Biochemist: The target is the sulfur carrier protein ThiS from Bacillaceae: MKLLINGKERAVESKTLLDLMTELNVNGQLVVVELAGDIIPREQWSETELDEQKPVELVHFVGGG

The starting binder is this nanobody: EVQLLESGGGEVQPGGSLRLSCAASGFIPRYLGDSWYRQAPGKQREWVSTIFFDGGTAYAESVKGRFTISRDNAKNTLYLQMSSLRAEDTAVYYCARGYRGEDPGGHEPELVWGQGTLVTVKP

Backbone model:
Amino acid sequence: MKLLINGKERAVESKTLLDLMTELNVNGQLVVVELAGDIIPREQWSETELDEQKPVELVHFVGGG
Amino acid sequence: EVQLLESGGGEVQPGGSLRLSCAASGFIPRYLGDSWYRQAPGKQREWVSTIFFDGGTAYAESVKGRFTISRDNAKNTLYLQMSSLRAEDTAVYYCARGYRGEDPGGHEPELVWGQGTLVTVKP
């Protein structure tokens, strides 16, 4: 599916937020995830399904990760 | 509006311990997490540790295994337990509360800062 991630379109194969972190090679311990304006706790990532109409924002506390 | 007040700084011998506190008051929507930063004389402010809204924690490599961040939600207070202190840990320590700003294009949190508390580790 094509997702808008941090303002950029990217083709991904993941179905959940947790799978997405692995596919993007992102250290989930250093980010907060916002899905269509909703801040999603880490413990919910494995059950949170991705949707092409829901933008993903990765908010980095240390300016990169 | 949120206000942050650090305390617990002081002088300590190498190998010693200190616990810093950061009392928060007020409200901020879209809270993301709390952090500790530090600034040694003549250096840029550096990130030390973060505790996220969901309880996750992260540490700078230089403090892993020696510092522990925690938060007491009932008291609205952030803590930094520092142990095995070294001379290079001497700095002013700042707490910061992070929130998601109004502009959705930002990829870093907006921060509210405390005034700082001085930690001196004697040589």
């Amino acid at each position: 599916m094509k997702l808008l991630i941090n303002g950029k379109e990217r083709a991904v194969e993941s179905k959940t937020l947790l799978d997405l972190m692995t596919e993007l090679n992102v250290n989930g311990q250093l980010v907060v995830v916002e899905l269509a304006g909703d801040i999603i706790p880490r413990e919910q990532w494995s059950e949170t399904e991705l949707d092409e109409q829901k933008p993903v924002e990765l908010v980095h506390f240390v300016g990169g990760g | 509006e949120v206000q942050l007040l650090e305390s617990g700084g002081g002088e300590v011998q190498p190998g010693g311990s200190l616990r810093l506190s950061c009392a928060a008051s007020g409200f901020i929507p879209r809270y993301l997490g709390d952090s500790w930063y530090r600034q040694a004389p003549g250096k840029q402010r550096e990130w030390v540790s973060t505790i996220f809204f969901d309880g996750g924690t992260a540490y700078a490599e230089s403090v892993k295994g020696r510092f522990t961040i925690s938060r007491d939600n009932a008291k609205n207070t952030l803590y930094l337990q520092m142990s095995s202190l070294r001379a290079e840990d001497t700095a002013v320590y700042y707490c910061a509360r992070g929130y998601r700003g109004e502009d959705p294009g930002g990829h870093e949190p907006e921060l509210v800062w405390g005034q700082g508390t001085l930690v001196t580790v004697k040589p």

Where do they meet?

Structural biologist: The site includes the target's strand residues Val32, Glu34 and Glu57 through His60, loop residues such as Ile39, Pro41 and Phe61, and helical Arg42. The binder's Leu32 in CDR1 and Phe52 and Phe53 in CDR2 cover a largely hydrophobic patch, while its Arg30, Asp54 and Arg100 form salt bridges. Numbering is sequential along each chain, without an antibody scheme. All structures and changes in binding here are predictions rather than measurements.

Biochemist: What does L32H/T50N/F52M/H107A do?

Structural biologist: This variant is expected to be a far weaker binder than the start. Originally, binder Leu32, Thr50 and Phe52 surround target Phe61, and binder His107 makes a backbone hydrogen bond with target His60. No reliable complex emerges after the edits. Polar groups around Phe61 may be costly, but no single edit can be blamed.

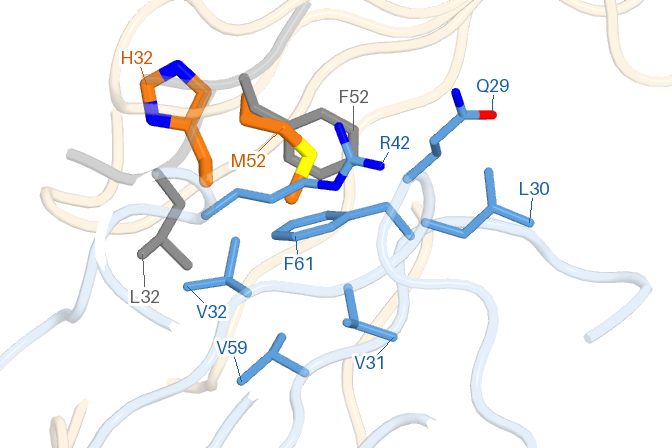
F52M and L32H near target Val32 and Phe61, with old side chains gray, new ones orange and target residues blue. Each close-up shows one of several predicted models, with close polar atoms joined by dashes; the text follows the consensus of the predictions, so the two can differ.

Biochemist: And F53Y alone?

Structural biologist: It is disfavored by the calculation. Binder Phe53 rests against target Val32, Ile39 and Pro41. The tyrosine's placement is uncertain, but its added hydroxyl may suit these nonpolar neighbors poorly, since burying it means giving up hydrogen bonds to water.

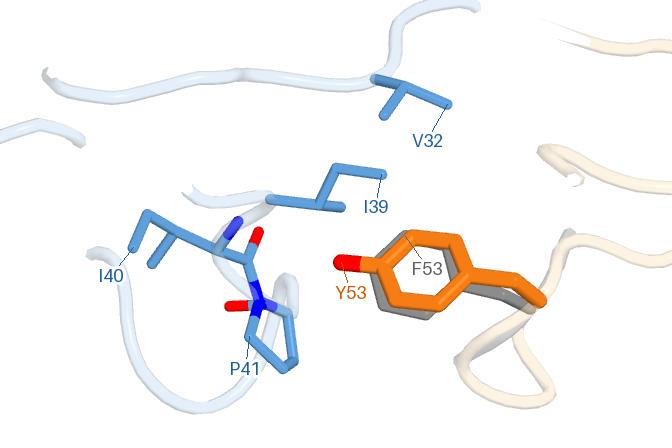
F53Y beside target Val32, Ile39, Ile40 and Pro41.

Biochemist: How about Y31S/G56Y/T57Y/G98D?

Structural biologist: That combination is expected to hurt. The four original binder residues only graze target Ile39, Arg42, Gln29 and Phe61, respectively. Bulky tyrosines might crowd CDR2, or aspartate might bury a charge beside the target's ring, but there is no dependable structure to decide from.

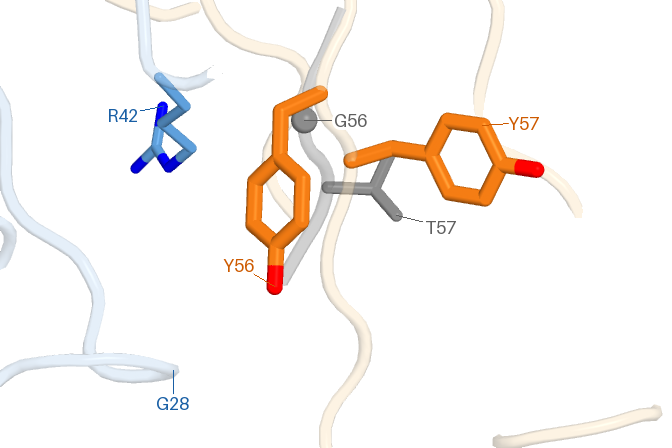
G56Y and T57Y with target Gly28 and Arg42.

Biochemist: What happens with L32W?

Structural biologist: It is inferior by the score. Binder Leu32 fits among target Val32, Ile39 and Phe61, whereas the tryptophan variant cannot be placed confidently. Both side chains are hydrophobic, so size or shape is the likelier problem.

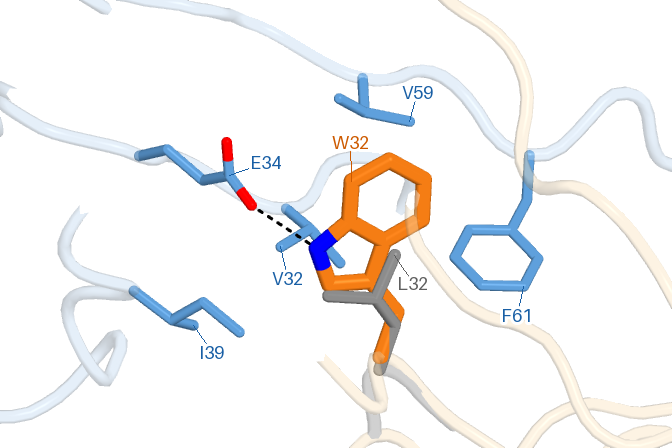
L32W among target Val32, Glu34, Ile39, Val59 and Phe61.

Biochemist: And G105T, in CDR3?

Structural biologist: The calculation finds it about neutral. Neither residue makes lasting contact with the target. Binder Arg100 stops packing against target Glu34, without evident cost. The starting sequence remains the working design.

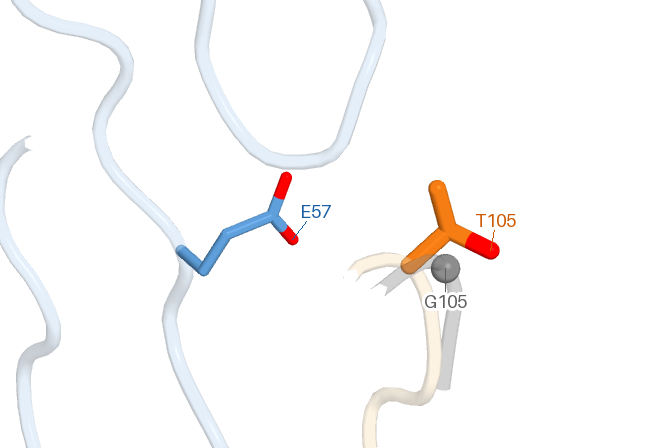
G105T shown with target Glu57.

Biochemist: What about G98I/H107T/P109A/E110D?

Structural biologist: These CDR3 edits are computed to be unfavorable together. Binder Ile98 gains packing against target Phe61, Ala109 keeps the proline's contact with that ring, and binder Trp47 picks up target Gly63. Binder position 110 stays unengaged. Binder Thr107 still touches target Asn6 but loses the backbone hydrogen bond to target His60, a loss that may outweigh the added packing.

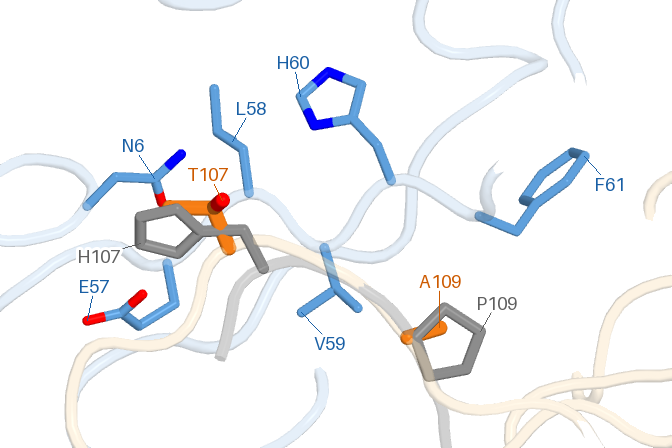
H107T and P109A with target Asn6 and Glu57 through Phe61.

Biochemist: How does I28V/P104R/G106D/P109A fare?

Structural biologist: It is about level by the score and is not kept. The first three new residues have no stable target partner. Binder Ala109 retains target Phe61 and adds a backbone hydrogen bond to target His60. Elsewhere, the binder gains hydrogen bonds to target Glu57 and Val62, but its Trp47 leaves Val62 and its Phe52 leaves target Gln29. Gains and losses may cancel.

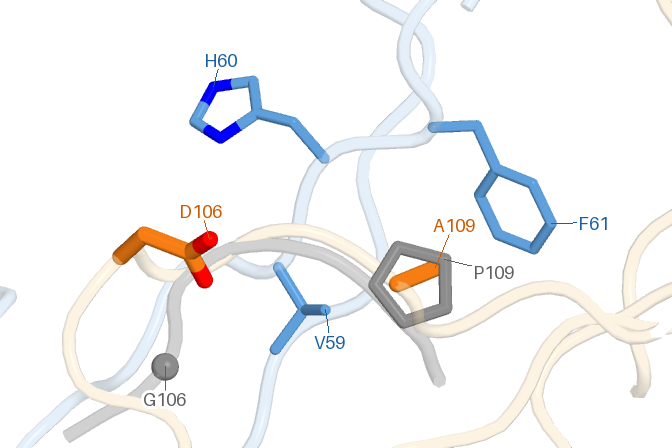
P109A and G106D with target Val59, His60 and Phe61.

Biochemist: And G98A by itself?

Structural biologist: This variant is expected to be a stronger binder and becomes the working design. The CDR3 glycine hardly reaches target Phe61, while alanine packs against it. The added methyl probably fills a small gap beside the ring, and it may also restrain the backbone.

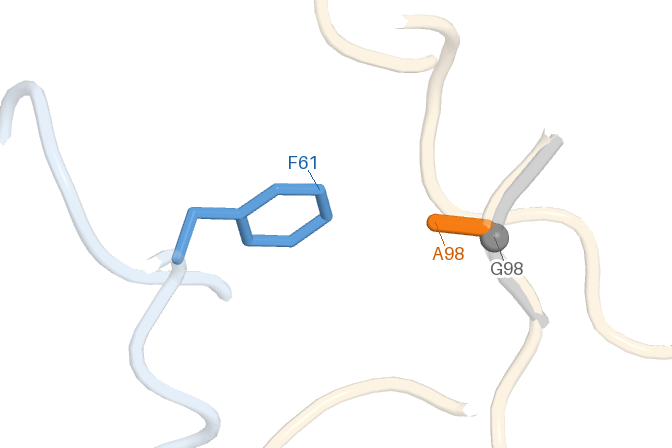
G98A next to target Phe61.

Biochemist: What does H107V do on that background?

Structural biologist: Predicted binding is essentially unchanged, so histidine stays. Valine keeps both the packing against target Asn6 and the backbone hydrogen bond to target His60. That bond uses main-chain atoms, which may explain why the imidazole is dispensable.

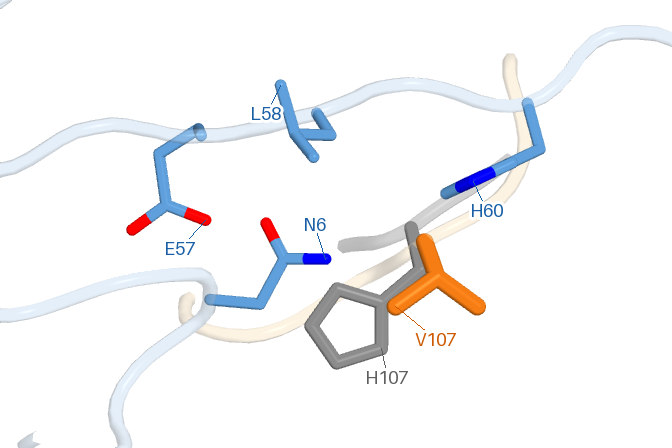
H107V with target Asn6, Glu57, Leu58 and His60.

Biochemist: How about T57I/R100H/P104H/E108Q?

Structural biologist: The set is favored by the calculation, and all four edits join the working design. Binder Arg100 forms salt bridges with target Glu34 and Glu57; His100 instead hydrogen-bonds to and packs against Glu34, keeping contact with target Val59. Binder positions 57 and 104 have no consistent contact before or after, and position 108 only skims the surface. A compact ring may fit here better than a long, flexible cation, though its contribution is not isolated.

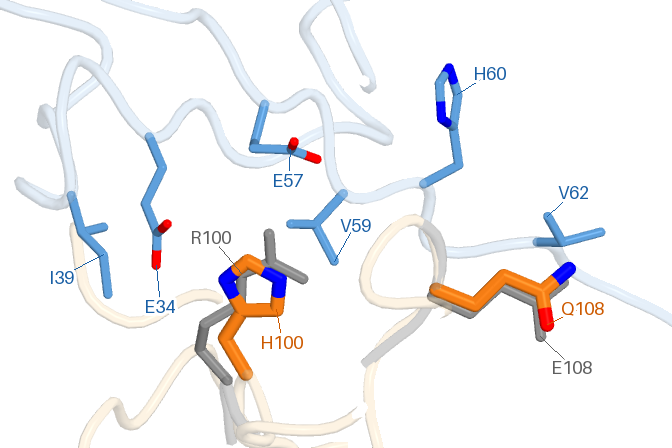
R100H and E108Q with target Glu34, Glu57, Val59 and His60.

Biochemist: What comes of D54W?

Structural biologist: It is expected to hurt greatly. Binder Asp54 lies against target Pro41 and Arg42, forming both a salt bridge to the arginine and a hydrogen bond to its backbone. Tryptophan lacks the carboxylate for that pairing, and its variant has no convincing bound arrangement. Any relief from repulsion by nearby target Glu43 seems too small to compensate.

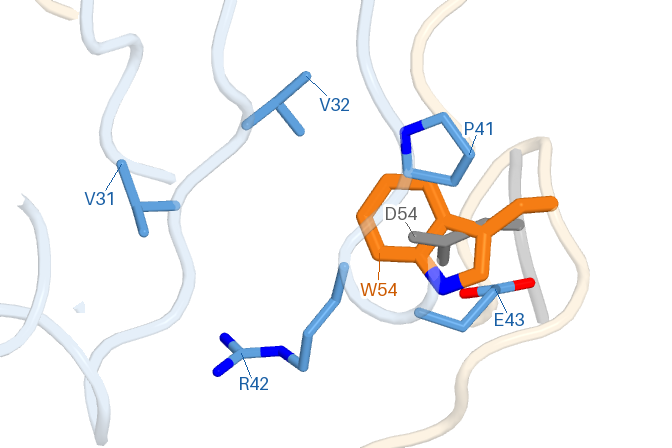
D54W near target Pro41, Arg42 and Glu43.

Biochemist: And F52I/F53M/G106M?

Structural biologist: By the score, it is far inferior. Binder Phe52 spans target Gln29, Leu30, Val32, Arg42 and Phe61, and binder Phe53 covers the adjoining patch, while binder Gly106 is marginal. The new contacts are uncertain. Since the replacements are still hydrophobic, I suspect the broad, flat shape of the two rings matters.

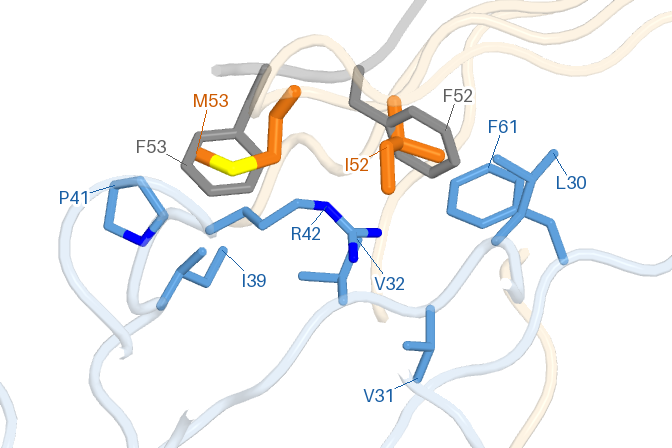
F52I and F53M with target Leu30, Val32, Ile39, Pro41, Arg42 and Phe61.

Biochemist: What about R30G/L32F/F53Y/P109G?

Structural biologist: The calculation strongly disfavors it and yields no trustworthy complex. Glycines remove binder Arg30, the salt-bridge partner of target Glu34, and binder Pro109, which lies against target Val59 and Phe61. L32F enlarges a residue on the hydrophobic patch, and F53Y is already disfavored alone. Several penalties may add up.

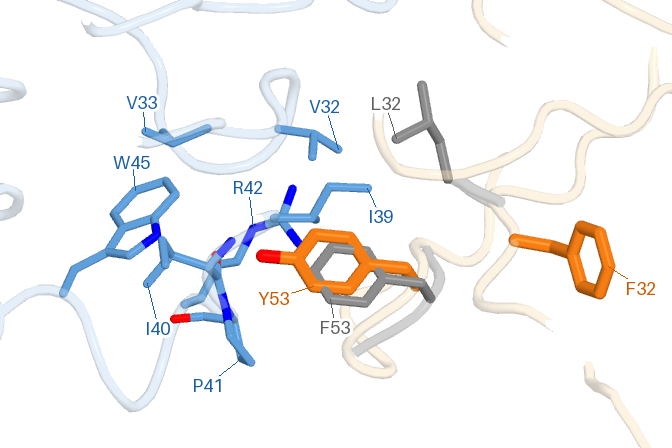
F53Y and L32F, laid onto the earlier design's pose, with target Val32, Ile39, Pro41 and Trp45.

Biochemist: How does L32V/F52Y/A98L compare?

Structural biologist: It is expected to be a much weaker binder. All three original binder residues touch target Phe61, and the edits shorten one, add a hydroxyl to another and enlarge the third. That plausibly spoils the fit around the ring, although the modelled arrangement is too uncertain to show how.

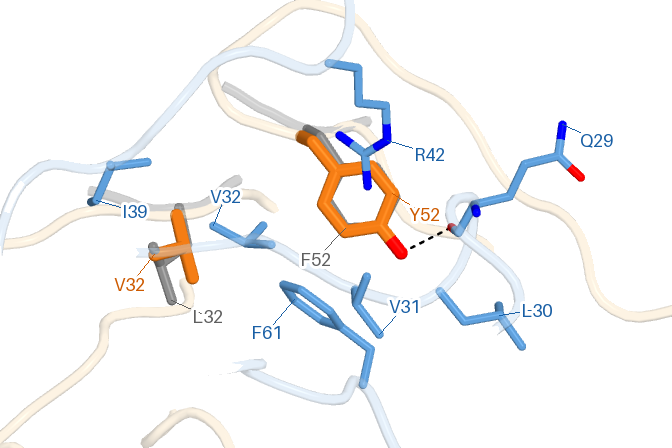
F52Y and L32V with target Gln29, Leu30, Val32, Ile39 and Phe61.

Biochemist: And Y59M/G105S/G106I?

Structural biologist: These edits are computed to be favorable and pass into the working design. None of the new residues holds a target contact, and binder Gly106's faint touch on target Glu57 and Val59 disappears, so direct contacts do not explain the result. However, binder His100 and His104 now both hydrogen-bond to target Glu57, with His104 also packing against it. Replacing two flexible glycines may settle CDR3 into a shape that presents those histidines.

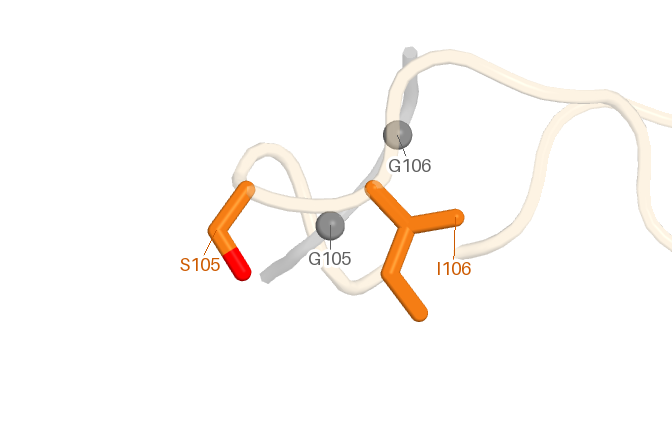
G106I and G105S in the binder, with no target residue close enough to be drawn.

Biochemist: What does F52I/A58P/A98L give?

Structural biologist: A variant far inferior by the score. Of binder Phe52's five target partners, isoleucine retains only Phe61. Binder Pro58 turns a light touch on target Leu30 into packing, and binder Leu98 meets Phe61 as alanine does, but binder Leu32 loses target Ile39 and Val59. Thinner coverage of the hydrophobic patch is the likely cause.

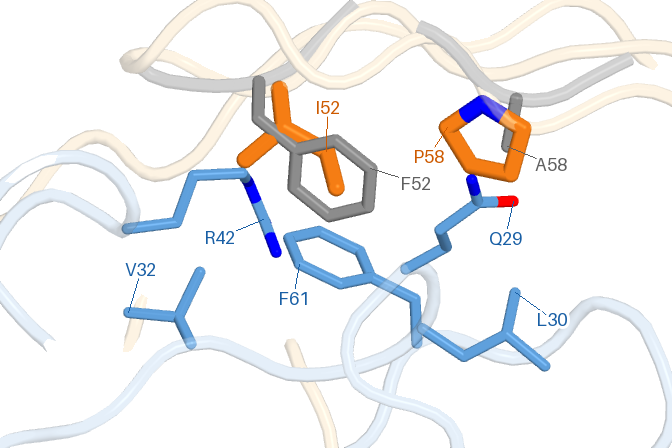
F52I and A58P with target Gln29, Leu30, Val32, Arg42 and Phe61.

Biochemist: And T50I/F52K/F53I/P109L?

Structural biologist: That is computed to be highly unfavorable, with no well-defined binding position. Binder Thr50 and Pro109, both against target Phe61, become bulkier, and both CDR2 phenylalanines go. Lysine would also bring positive charge to a mostly nonpolar surface beside target Arg42. Any of these could contribute.

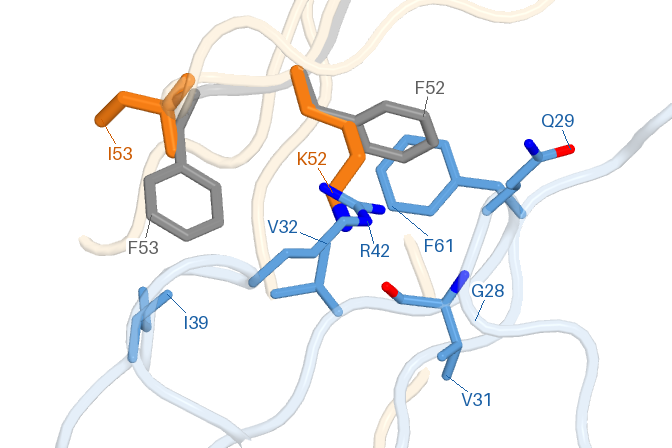
F52K and F53I, laid onto the earlier design's pose, with target Gln29, Val32, Ile39, Arg42 and Phe61.

Biochemist: Which design is best overall?

Structural biologist: The one carrying T57I/Y59M/G98A/R100H/P104H/G105S/G106I/E108Q. It is expected to be a far stronger binder than the start, and its interface is confidently predicted.

Its sequence is: EVQLLESGGGEVQPGGSLRLSCAASGFIPRYLGDSWYRQAPGKQREWVSTIFFDGGIAMAESVKGRFTISRDNAKNTLYLQMSSLRAEDTAVYYCARAYHGEDHSIHQPELVWGQGTLVTVKP

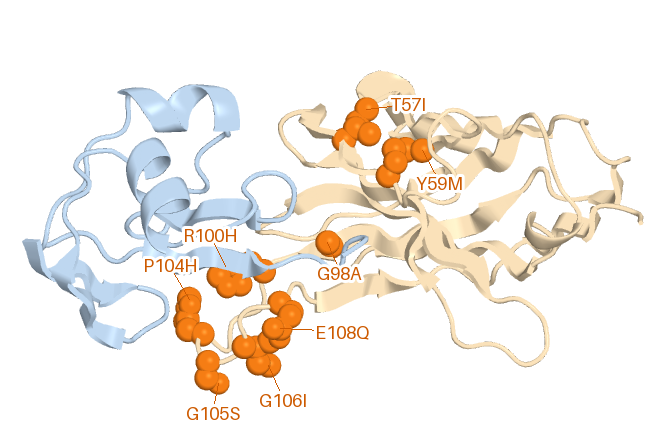
The whole final complex, with the target pale blue, the binder pale orange and side chains that differ from the start as orange spheres.

Biochemist: So what does this target want from a binder?

Structural biologist: The predictions favor closely fitted hydrophobic cover for target Val32, Ile39 and Phe61, supplied by binder Leu32, Phe52 and Phe53. The binder's small Ala98, together with Thr50 and Pro109, completes the packing around Phe61.

At the polar edges, they favor binder Asp54 against target Arg42, binder Arg30 against target Glu34, and a CDR3 that offers His100 and His104 to the target's glutamates, although the histidines' support comes from combined edits. Binder position 107 accepts histidine or valine, both of which keep the backbone bond to target His60.

They argue against tryptophan at binder position 32 or 54 and a hydroxyl on Phe53. Every combination that replaces binder Phe52 or puts something larger than alanine at position 98 is also disfavored, though neither change is tested alone.